The target is the tail terminator from Methylobacterium.

Target sequence: MAKQHVVATVKQVLAGWSPVAGGKPVIVFPNGPEKPPPAPAPYLMVQFPVSNESRTTHSRTYVEEGAVRVVILAARGNGTDWPLERGEEIAKLFRSRKVNGVEFLTPTSPLMNDDNDDGNYFRTSVIVPYTYHFDDPE

Starting minibinder: SSAERLVRQVVREYRRGAGNLSPEEERALERAEREALEVMRSGLSPAEKFFEMLRRAGENPIARQIAFAVMAAAGLTSEEVREYLRRNQ

Predicted structure:
């Protein structure tokens, strides 16, 4: 399905990420083999909260539109510099990229609109809208 | 309000990433911001807000991008979207 292609493309983009500080954390994908590490080790969680598929013509061409949410989880008590700086790196990594036919649009800067009163983690998110045009031959 | 701030942040980030916008693109973005603010202030559920933004956006690619970004940033989940679609079929 087109959604699996988008997930794989996001994995490819994040595989190329080299964080400036703190080593590369575990990245948890939907139905992926990676699991959250033991708390309070930092990690990323990738989500695909919204997607929509529509036809661009009568018979052959479709577009998937959606957004990727990259959640950065970091230990409480160590300030916010690390997760916010990593979030800016991730936003830059996706900005204006087209990979495997997936066009990543303007990402947000890291958002601190985290309503979860998490006992172990500070959370921030980067939102990356995307489009993916594909053919479904008759 | 937090919803208003979220919409304004998403639009601000769009401008920053887009660089120079044509006059037509500026008008489309201003319209998308206005529509997103109106929808976010409504009493609709999160999924209803998303689809209402898409309805207002029509085929306008800027408005559609704003709708996806705002609702993802607002915490809409794929489960909420699937439930809405199931209920409305």
């Amino acid at each position: 399905m087109a959604k699996q292609h988008v997930v794989a493309t996001v994995k490819q983009v994040l595989a190329g990420w080299s964080p400036v500080a703190g080593g590369k954390p575990v990245i948890v994908f939907p139905n992926g083999p990676e699991k959250p590490p033991p708390a309070p080790a930092p990690y990323l969680m990738v989500q695909f909260p919204v997607s929509n598929e529509s036809r661009t013509t009568h018979s052959r061409t479709y577009v998937e539109e959606g957004a990727v949410r990259v959640v950065i989880l970091a230990a409480r008590g160590n300030g916010t510099d690390w997760p916010l700086e990593r979030g800016e790196e991730i936003a830059k990594l996706f900005r204006s990229r087209k990979v495997n036919g997936v066009e990543f649009l303007t990402p947000t800067s890291p958002l601190m609109n985290d309503d979860n009163d998490d006992g172990n983690y500070f959370r921030t998110s980067v939102i990356v809208p995307y489009t993916y045009h594909f053919d479904d031959p008759e | 309000s937090s919803a208003e701030r979220l919409v304004r942040q998403v639009v601000r980030e769009y401008r920053r990433g887009a660089g120079n916008l044509s006059p037509e693109e500026e008008r489309a973005l201003e319209r998308a911001e206005r529509e997103a603010l109106e929808v976010m202030r409504s009493g609709l559920s999160p999924a209803e807000k998303f689809f209402e933004m898409l309805r207002r956006a029509g085929e306008n690619p800027i408005a559609r991008q704003i709708a996806f970004a705002v609702m993802a940033a607002a915490g809409l989940t794929s489960e909420e979207v699937r439930e809405y679609l199931r209920r409305n079929q």

All structures and binding outcomes here are computed predictions, not measurements.

## Step 1: E13Q, R64K, A72D

Together, E13Q, R64K and A72D make the binder far less likely to bind than the starting design, by the model. Originally, binder E13 hydrogen-bonds to target S109, binder R64 forms a salt bridge with target E65, and binder A72 rests against target I127. The variant has no reliable placement. A carboxylate beside nonpolar I127 is a plausible liability, but the substitutions cannot be judged separately.

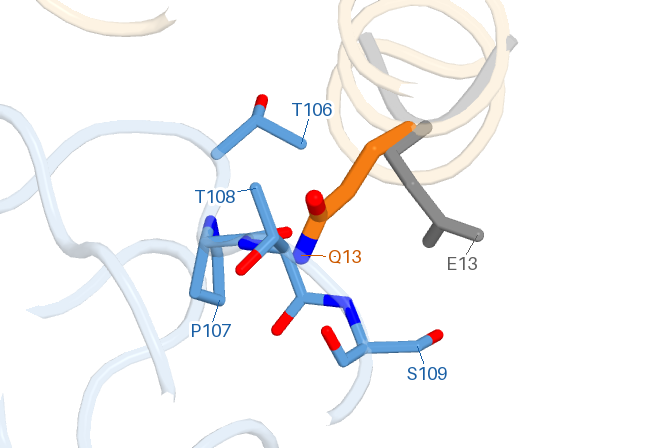
E13Q overlaid on the earlier pose near target T108 and S109, with the old side chain gray, the new one orange and target residues blue. Each close-up shows one of several predicted models, with close polar atoms joined by dashes; only those that persist from model to model count as bonds in the text.

## Step 2: R64Y

R64Y, in helix 4, is expected to hurt greatly. Tyrosine cannot replace the arginine's salt bridge to target E65, and no dependable pose remains. This suggests that the charge pair helps anchor the helix.

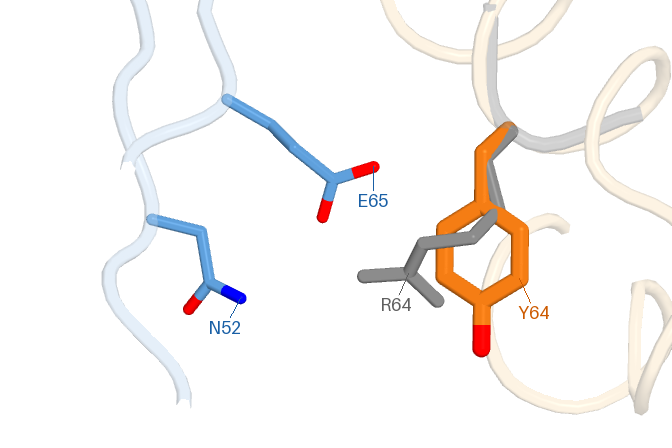
R64Y overlaid on the earlier pose, with target N52 and E65.

## Step 3: F68R, A69L, L76E

The helix 4 substitutions F68R, A69L and L76E are predicted to be harmful. In the starting design, binder F68 lies across target strand residues V50, S51, N52, E65 and G66, while binder L76 meets target V50 and binder A69 grazes target I127 and P129. Charging two nonpolar contact positions may explain why the model cannot place the variant with confidence.

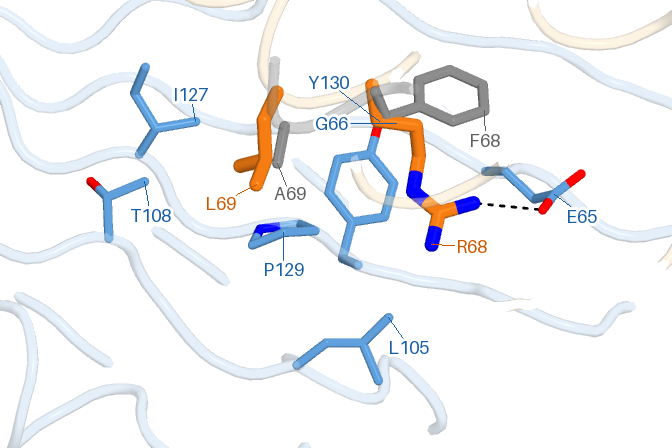
F68R and A69L, with target E65, G66, I127 and P129.

## Step 4: Y14T, F68N

Y14T with F68N is predicted to be harmless, and the starting design remains the running best. Binder T14 only brushes target T106, on which the tyrosine rested, and binder N68 keeps just G66 from the phenylalanine's target patch. New contacts from binder F50 to target V50 and from binder R82 to target M1 may compensate.

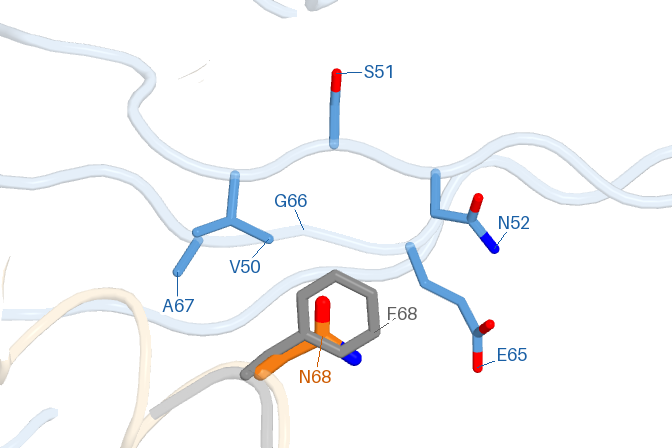
F68N, with target V50, S51, N52, E65 and G66.

## Step 5: Q9E, F50L, R82Q

With Q9E, F50L and R82Q, the design is more likely to bind, by the model, and becomes the running best. Binder E9, in helix 1, lies against target L111 as the glutamine did. The other two positions had no stable contact, and now binder L50 lightly touches target V50 and binder Q82 skims target M1 and S51. Binder F51 also settles against target N52. These small changes do not reveal which substitution matters.

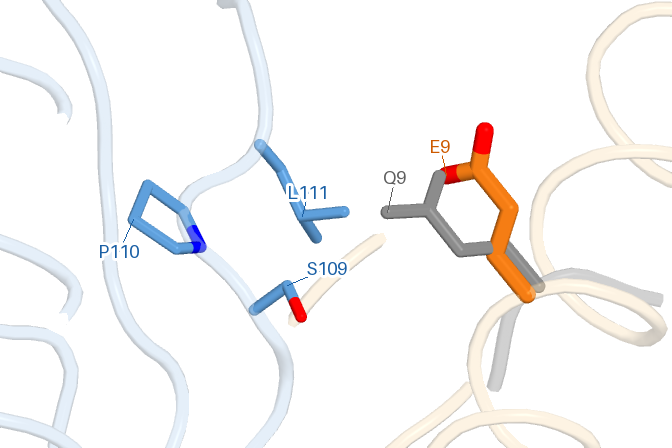
Q9E, with target S109, P110 and L111.

## Step 6: A69L

A69L is expected to neither help nor hurt, and is not kept. Where alanine only grazed target I127 and P129, leucine sits against both and against T108. Binder E13 meanwhile loses its hydrogen bond to target S109, which may offset the added nonpolar contact.

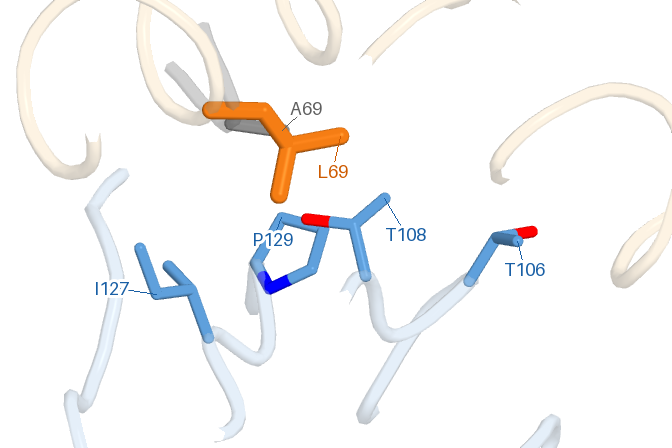
A69L, with target T108, I127 and P129.

## Step 7: E13R, Y14F

The model finds the binder less likely to bind with E13R and Y14F. In the running best, these helix 1 residues meet a target loop, E13 at T108 and S109 and Y14 at T106. The variant reverses one charge, removes a hydroxyl and has no trustworthy pose. Either change could be responsible.

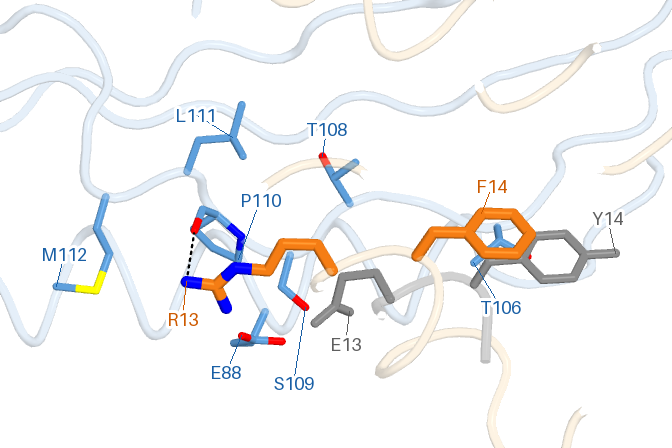
E13R and Y14F, with target T106, T108 and S109.

## Step 8: L76A, V81A

L76A and V81A are expected to help greatly, and both enter the running best. Binder position 76 trades contact with target V50 for contact with target R69, and position 81, in helix 5, gives up its light touch on target V50 and S51.

The pose shifts. Binder L50 now rests on target V50, the backbone of binder G17 hydrogen-bonds to target R95, and binder Q65 bonds to the backbone of target T106. Binder E13 loses a hydrogen bond to target S109, and binder S78 loses its backbone pairing with target P49. Trimming these side chains may let the helices seat more favorably.

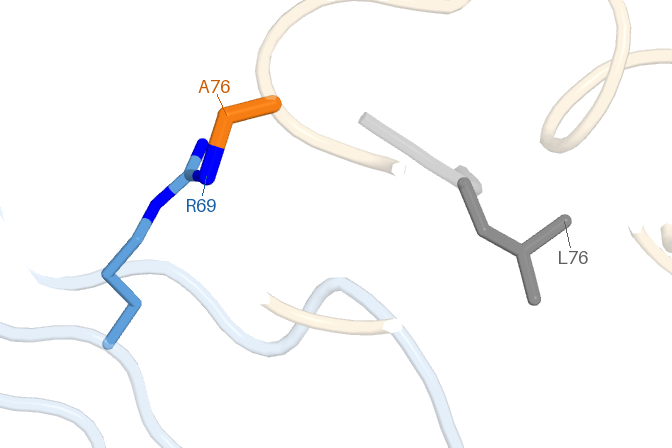
L76A beside target R69, with the old binder overlaid on the new pose.

## Step 9: A18V, A69R, A73L

A18V, A69R and A73L are predicted to be very harmful, leaving no credible pose. Each alanine lay just within reach of the target: A18 near T106, A69 near T108, I127 and P129, and A73 near R69, P110 and I127. The larger residues may crowd the interface, and arginine would put a charge on a largely nonpolar patch.

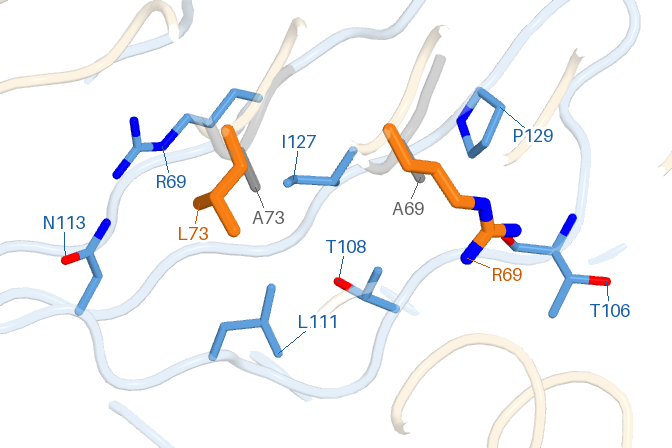
A69R and A73L, with target R69, T108, I127 and P129.

## Step 10: L6F, L54D, A72E

A binder carrying L6F, L54D and A72E is far less likely to bind, by the model, and has no convincing placement. Binder L6 and L54 made only glancing contact with target P110 and N52, respectively, whereas binder A72 sat against target I127. As in step 1, an acid at 72 is suspect, although aspartate at 54 could also destabilize helix 3.

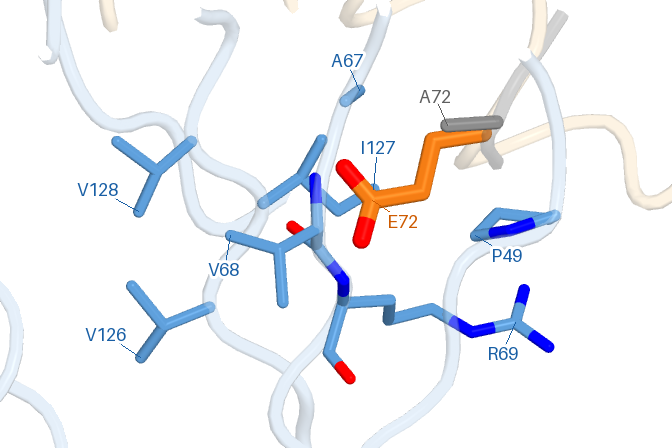
A72E overlaid on the earlier pose, with target P49, A67, R69 and I127.

## Step 11: F68R

On its own, F68R is expected to hurt greatly. The ring that covered target V50 through N52, E65 and G66 is gone, and no reliable pose is found despite the nearby acid. A long, charged side chain apparently suits this strand surface poorly, given that small, neutral asparagine was tolerated alongside Y14T.

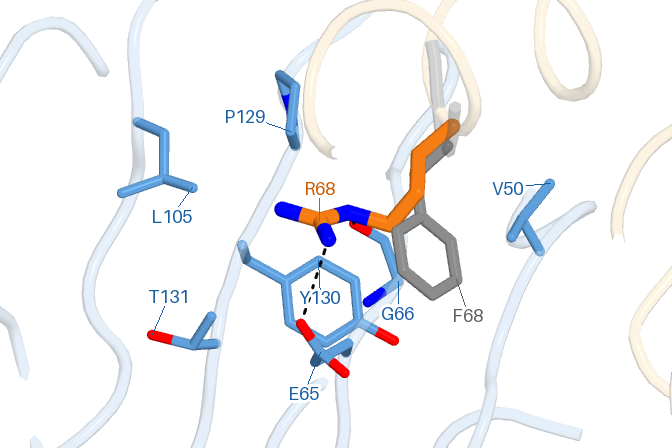
F68R, with target V50, E65 and G66.

## Step 12: L54F, A72R

The prediction for L54F with A72R is strongly harmful. Bulky residues replace binder L54, which brushed target N52, and binder A72, which rested on target I127, and the variant cannot be placed dependably. Variants with either charge at 72 have now fared badly, hinting at a lack of room, though each carries other substitutions.

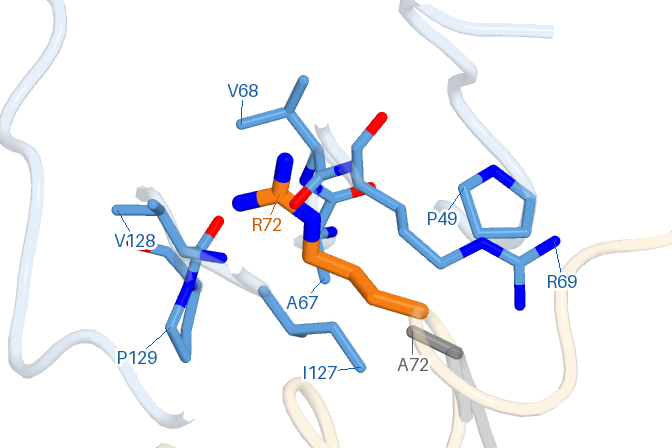
A72R overlaid on the earlier pose, with target P49, R69 and I127.

## Step 13: A69I

A69I is predicted to be helpful and joins the running best. Isoleucine turns the alanine's marginal contact with target T108, I127 and P129 into firm packing, and binder A72 gains contact with target P49. Leucine reached the same patch in step 6 without benefit, so the difference may reflect isoleucine's β-branched shape or the pose adopted since then.

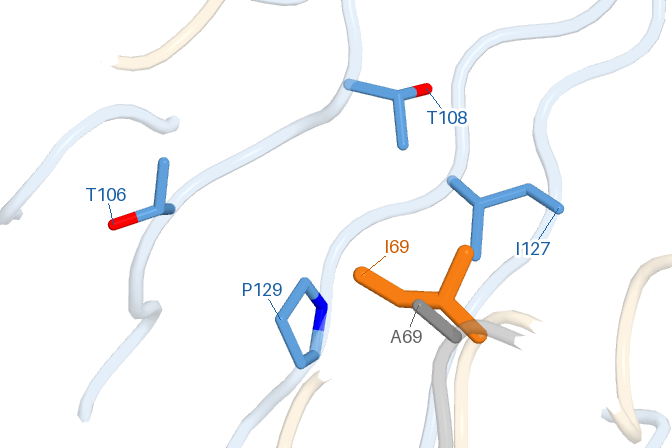
A69I, with target T108, I127 and P129.

## Step 14: E13A, S78N

By the model, E13A with S78N leaves the design about as likely to bind, so neither is kept. Binder A13 retains the glutamate's backbone pairing with target S109 and its contact with target L111. Binder N78 reaches target M1 and hydrogen-bonds to target S51, where serine had no stable contact. The pose shifts, however, and binder E9 loses its contact with target L111 and its bond to the target M112 backbone, while binder G17 loses a bond to target S109. Gains and losses may cancel.

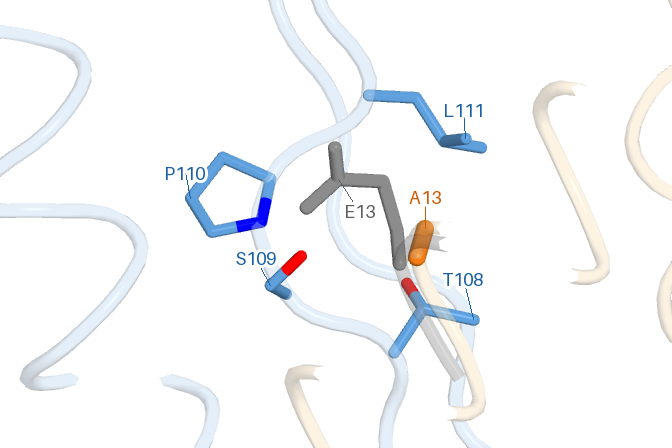
E13A, with target T108, S109 and L111.

## Step 15: A72Y, Y84F

A72Y and Y84F are expected to hurt badly, and no well-defined pose emerges. Binder Y84 had no stable target contact, while binder A72 nestled against target P49 and I127. The tyrosine at 72 is therefore the likelier cause, suggesting that even uncharged bulk does not fit there.

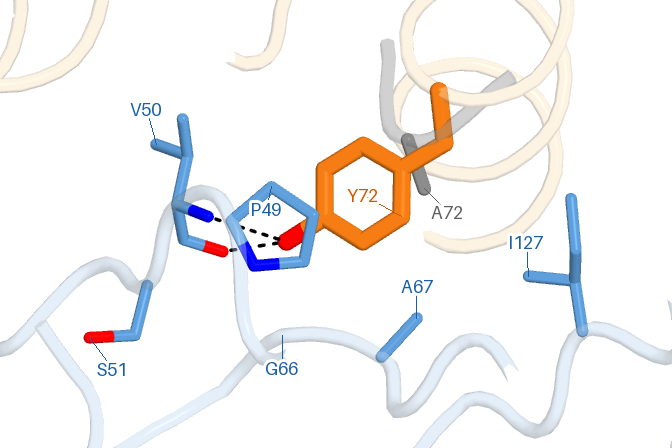
A72Y, with target P49, A67 and I127.

## Step 16: E9R, E13M, L85E

The combination of E9R, E13M and L85E is predicted to be harmless but no better, and is not carried forward. Binder R9 keeps the glutamate's contacts with target L111 and M112 and adds a salt bridge to target D114. Binder M13 preserves the contacts with target S109 and L111, while binder position 85 loses its faint touch on target P49. Packing and backbone bonds seem to matter more than charge along this loop.

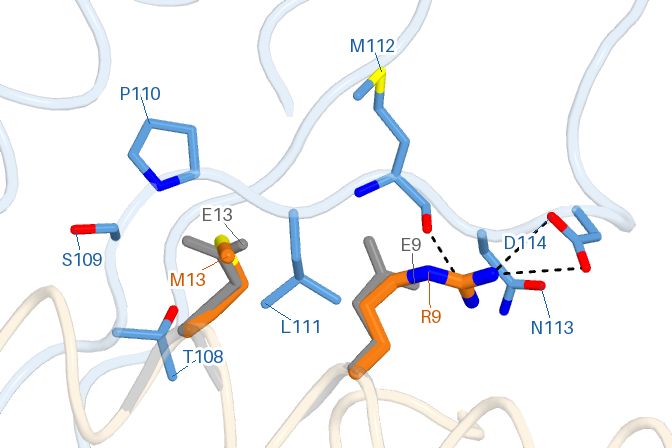
E9R and E13M, with target S109, L111, M112 and D114.

## Step 17: Y14F, Q65R, F68L

Y14F, Q65R and F68L leave the binder far less likely to bind, by the model. Binder F14 no longer rests on target T106. Binder R65 still meets target L105 and P129 but lacks the glutamine's bond to the T106 backbone, and binder L68 keeps target E65 and G66 while losing V50 through N52. In the shifted pose, binder L54 gains target N52, but binder R16 and A72 lose target S109 and P49, respectively. The combined losses probably outweigh that gain.

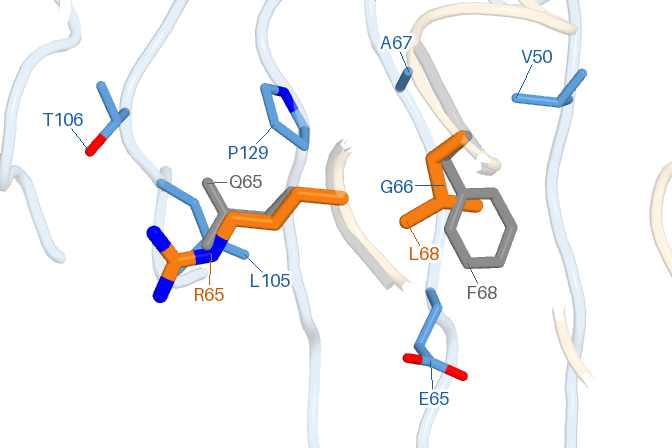
F68L and Q65R, with target V50, E65, G66, L105 and T106.

## The final design and the target's preferences

The best design overall comes from step 13 and carries Q9E, F50L, A69I, L76A, V81A and R82Q. The model places it confidently and finds it far more likely to bind than the starting design.

Final minibinder: SSAERLVREVVREYRRGAGNLSPEEERALERAEREALEVMRSGLSPAEKLFEMLRRAGENPIARQIAFIVMAAAGATSEEAQEYLRRNQ

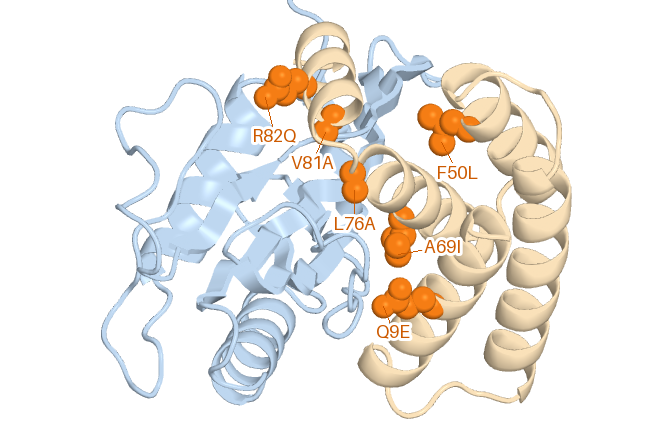
The final complex, with the target pale blue, the binder pale orange and side chains that differ from the start as orange spheres.

The predictions favor an interface centered on binder helix 4. They favor R64 paired with target E65, Q65 bonded to the target T106 backbone, F68 across the strands around target V50 and G66, and I69 against target T108, I127 and P129. Position 72 appears to need a small side chain, and alanines at 76 and 81 together give the largest predicted gain. Binder L50 and F51 extend the contact to target V50 and N52.

Helix 1 follows the target loop from T106 to M112, partly through backbone hydrogen bonds. Binder position 9 accepts either charge and position 13 tolerates alanine or methionine, at least in the combinations tried.

The clearest substitutions to avoid are R64Y and F68R, each predicted to be very harmful alone. The predictions also disfavor charge or bulk at 72, arginine at 69 and phenylalanine at 14, although that evidence comes only from combined substitutions.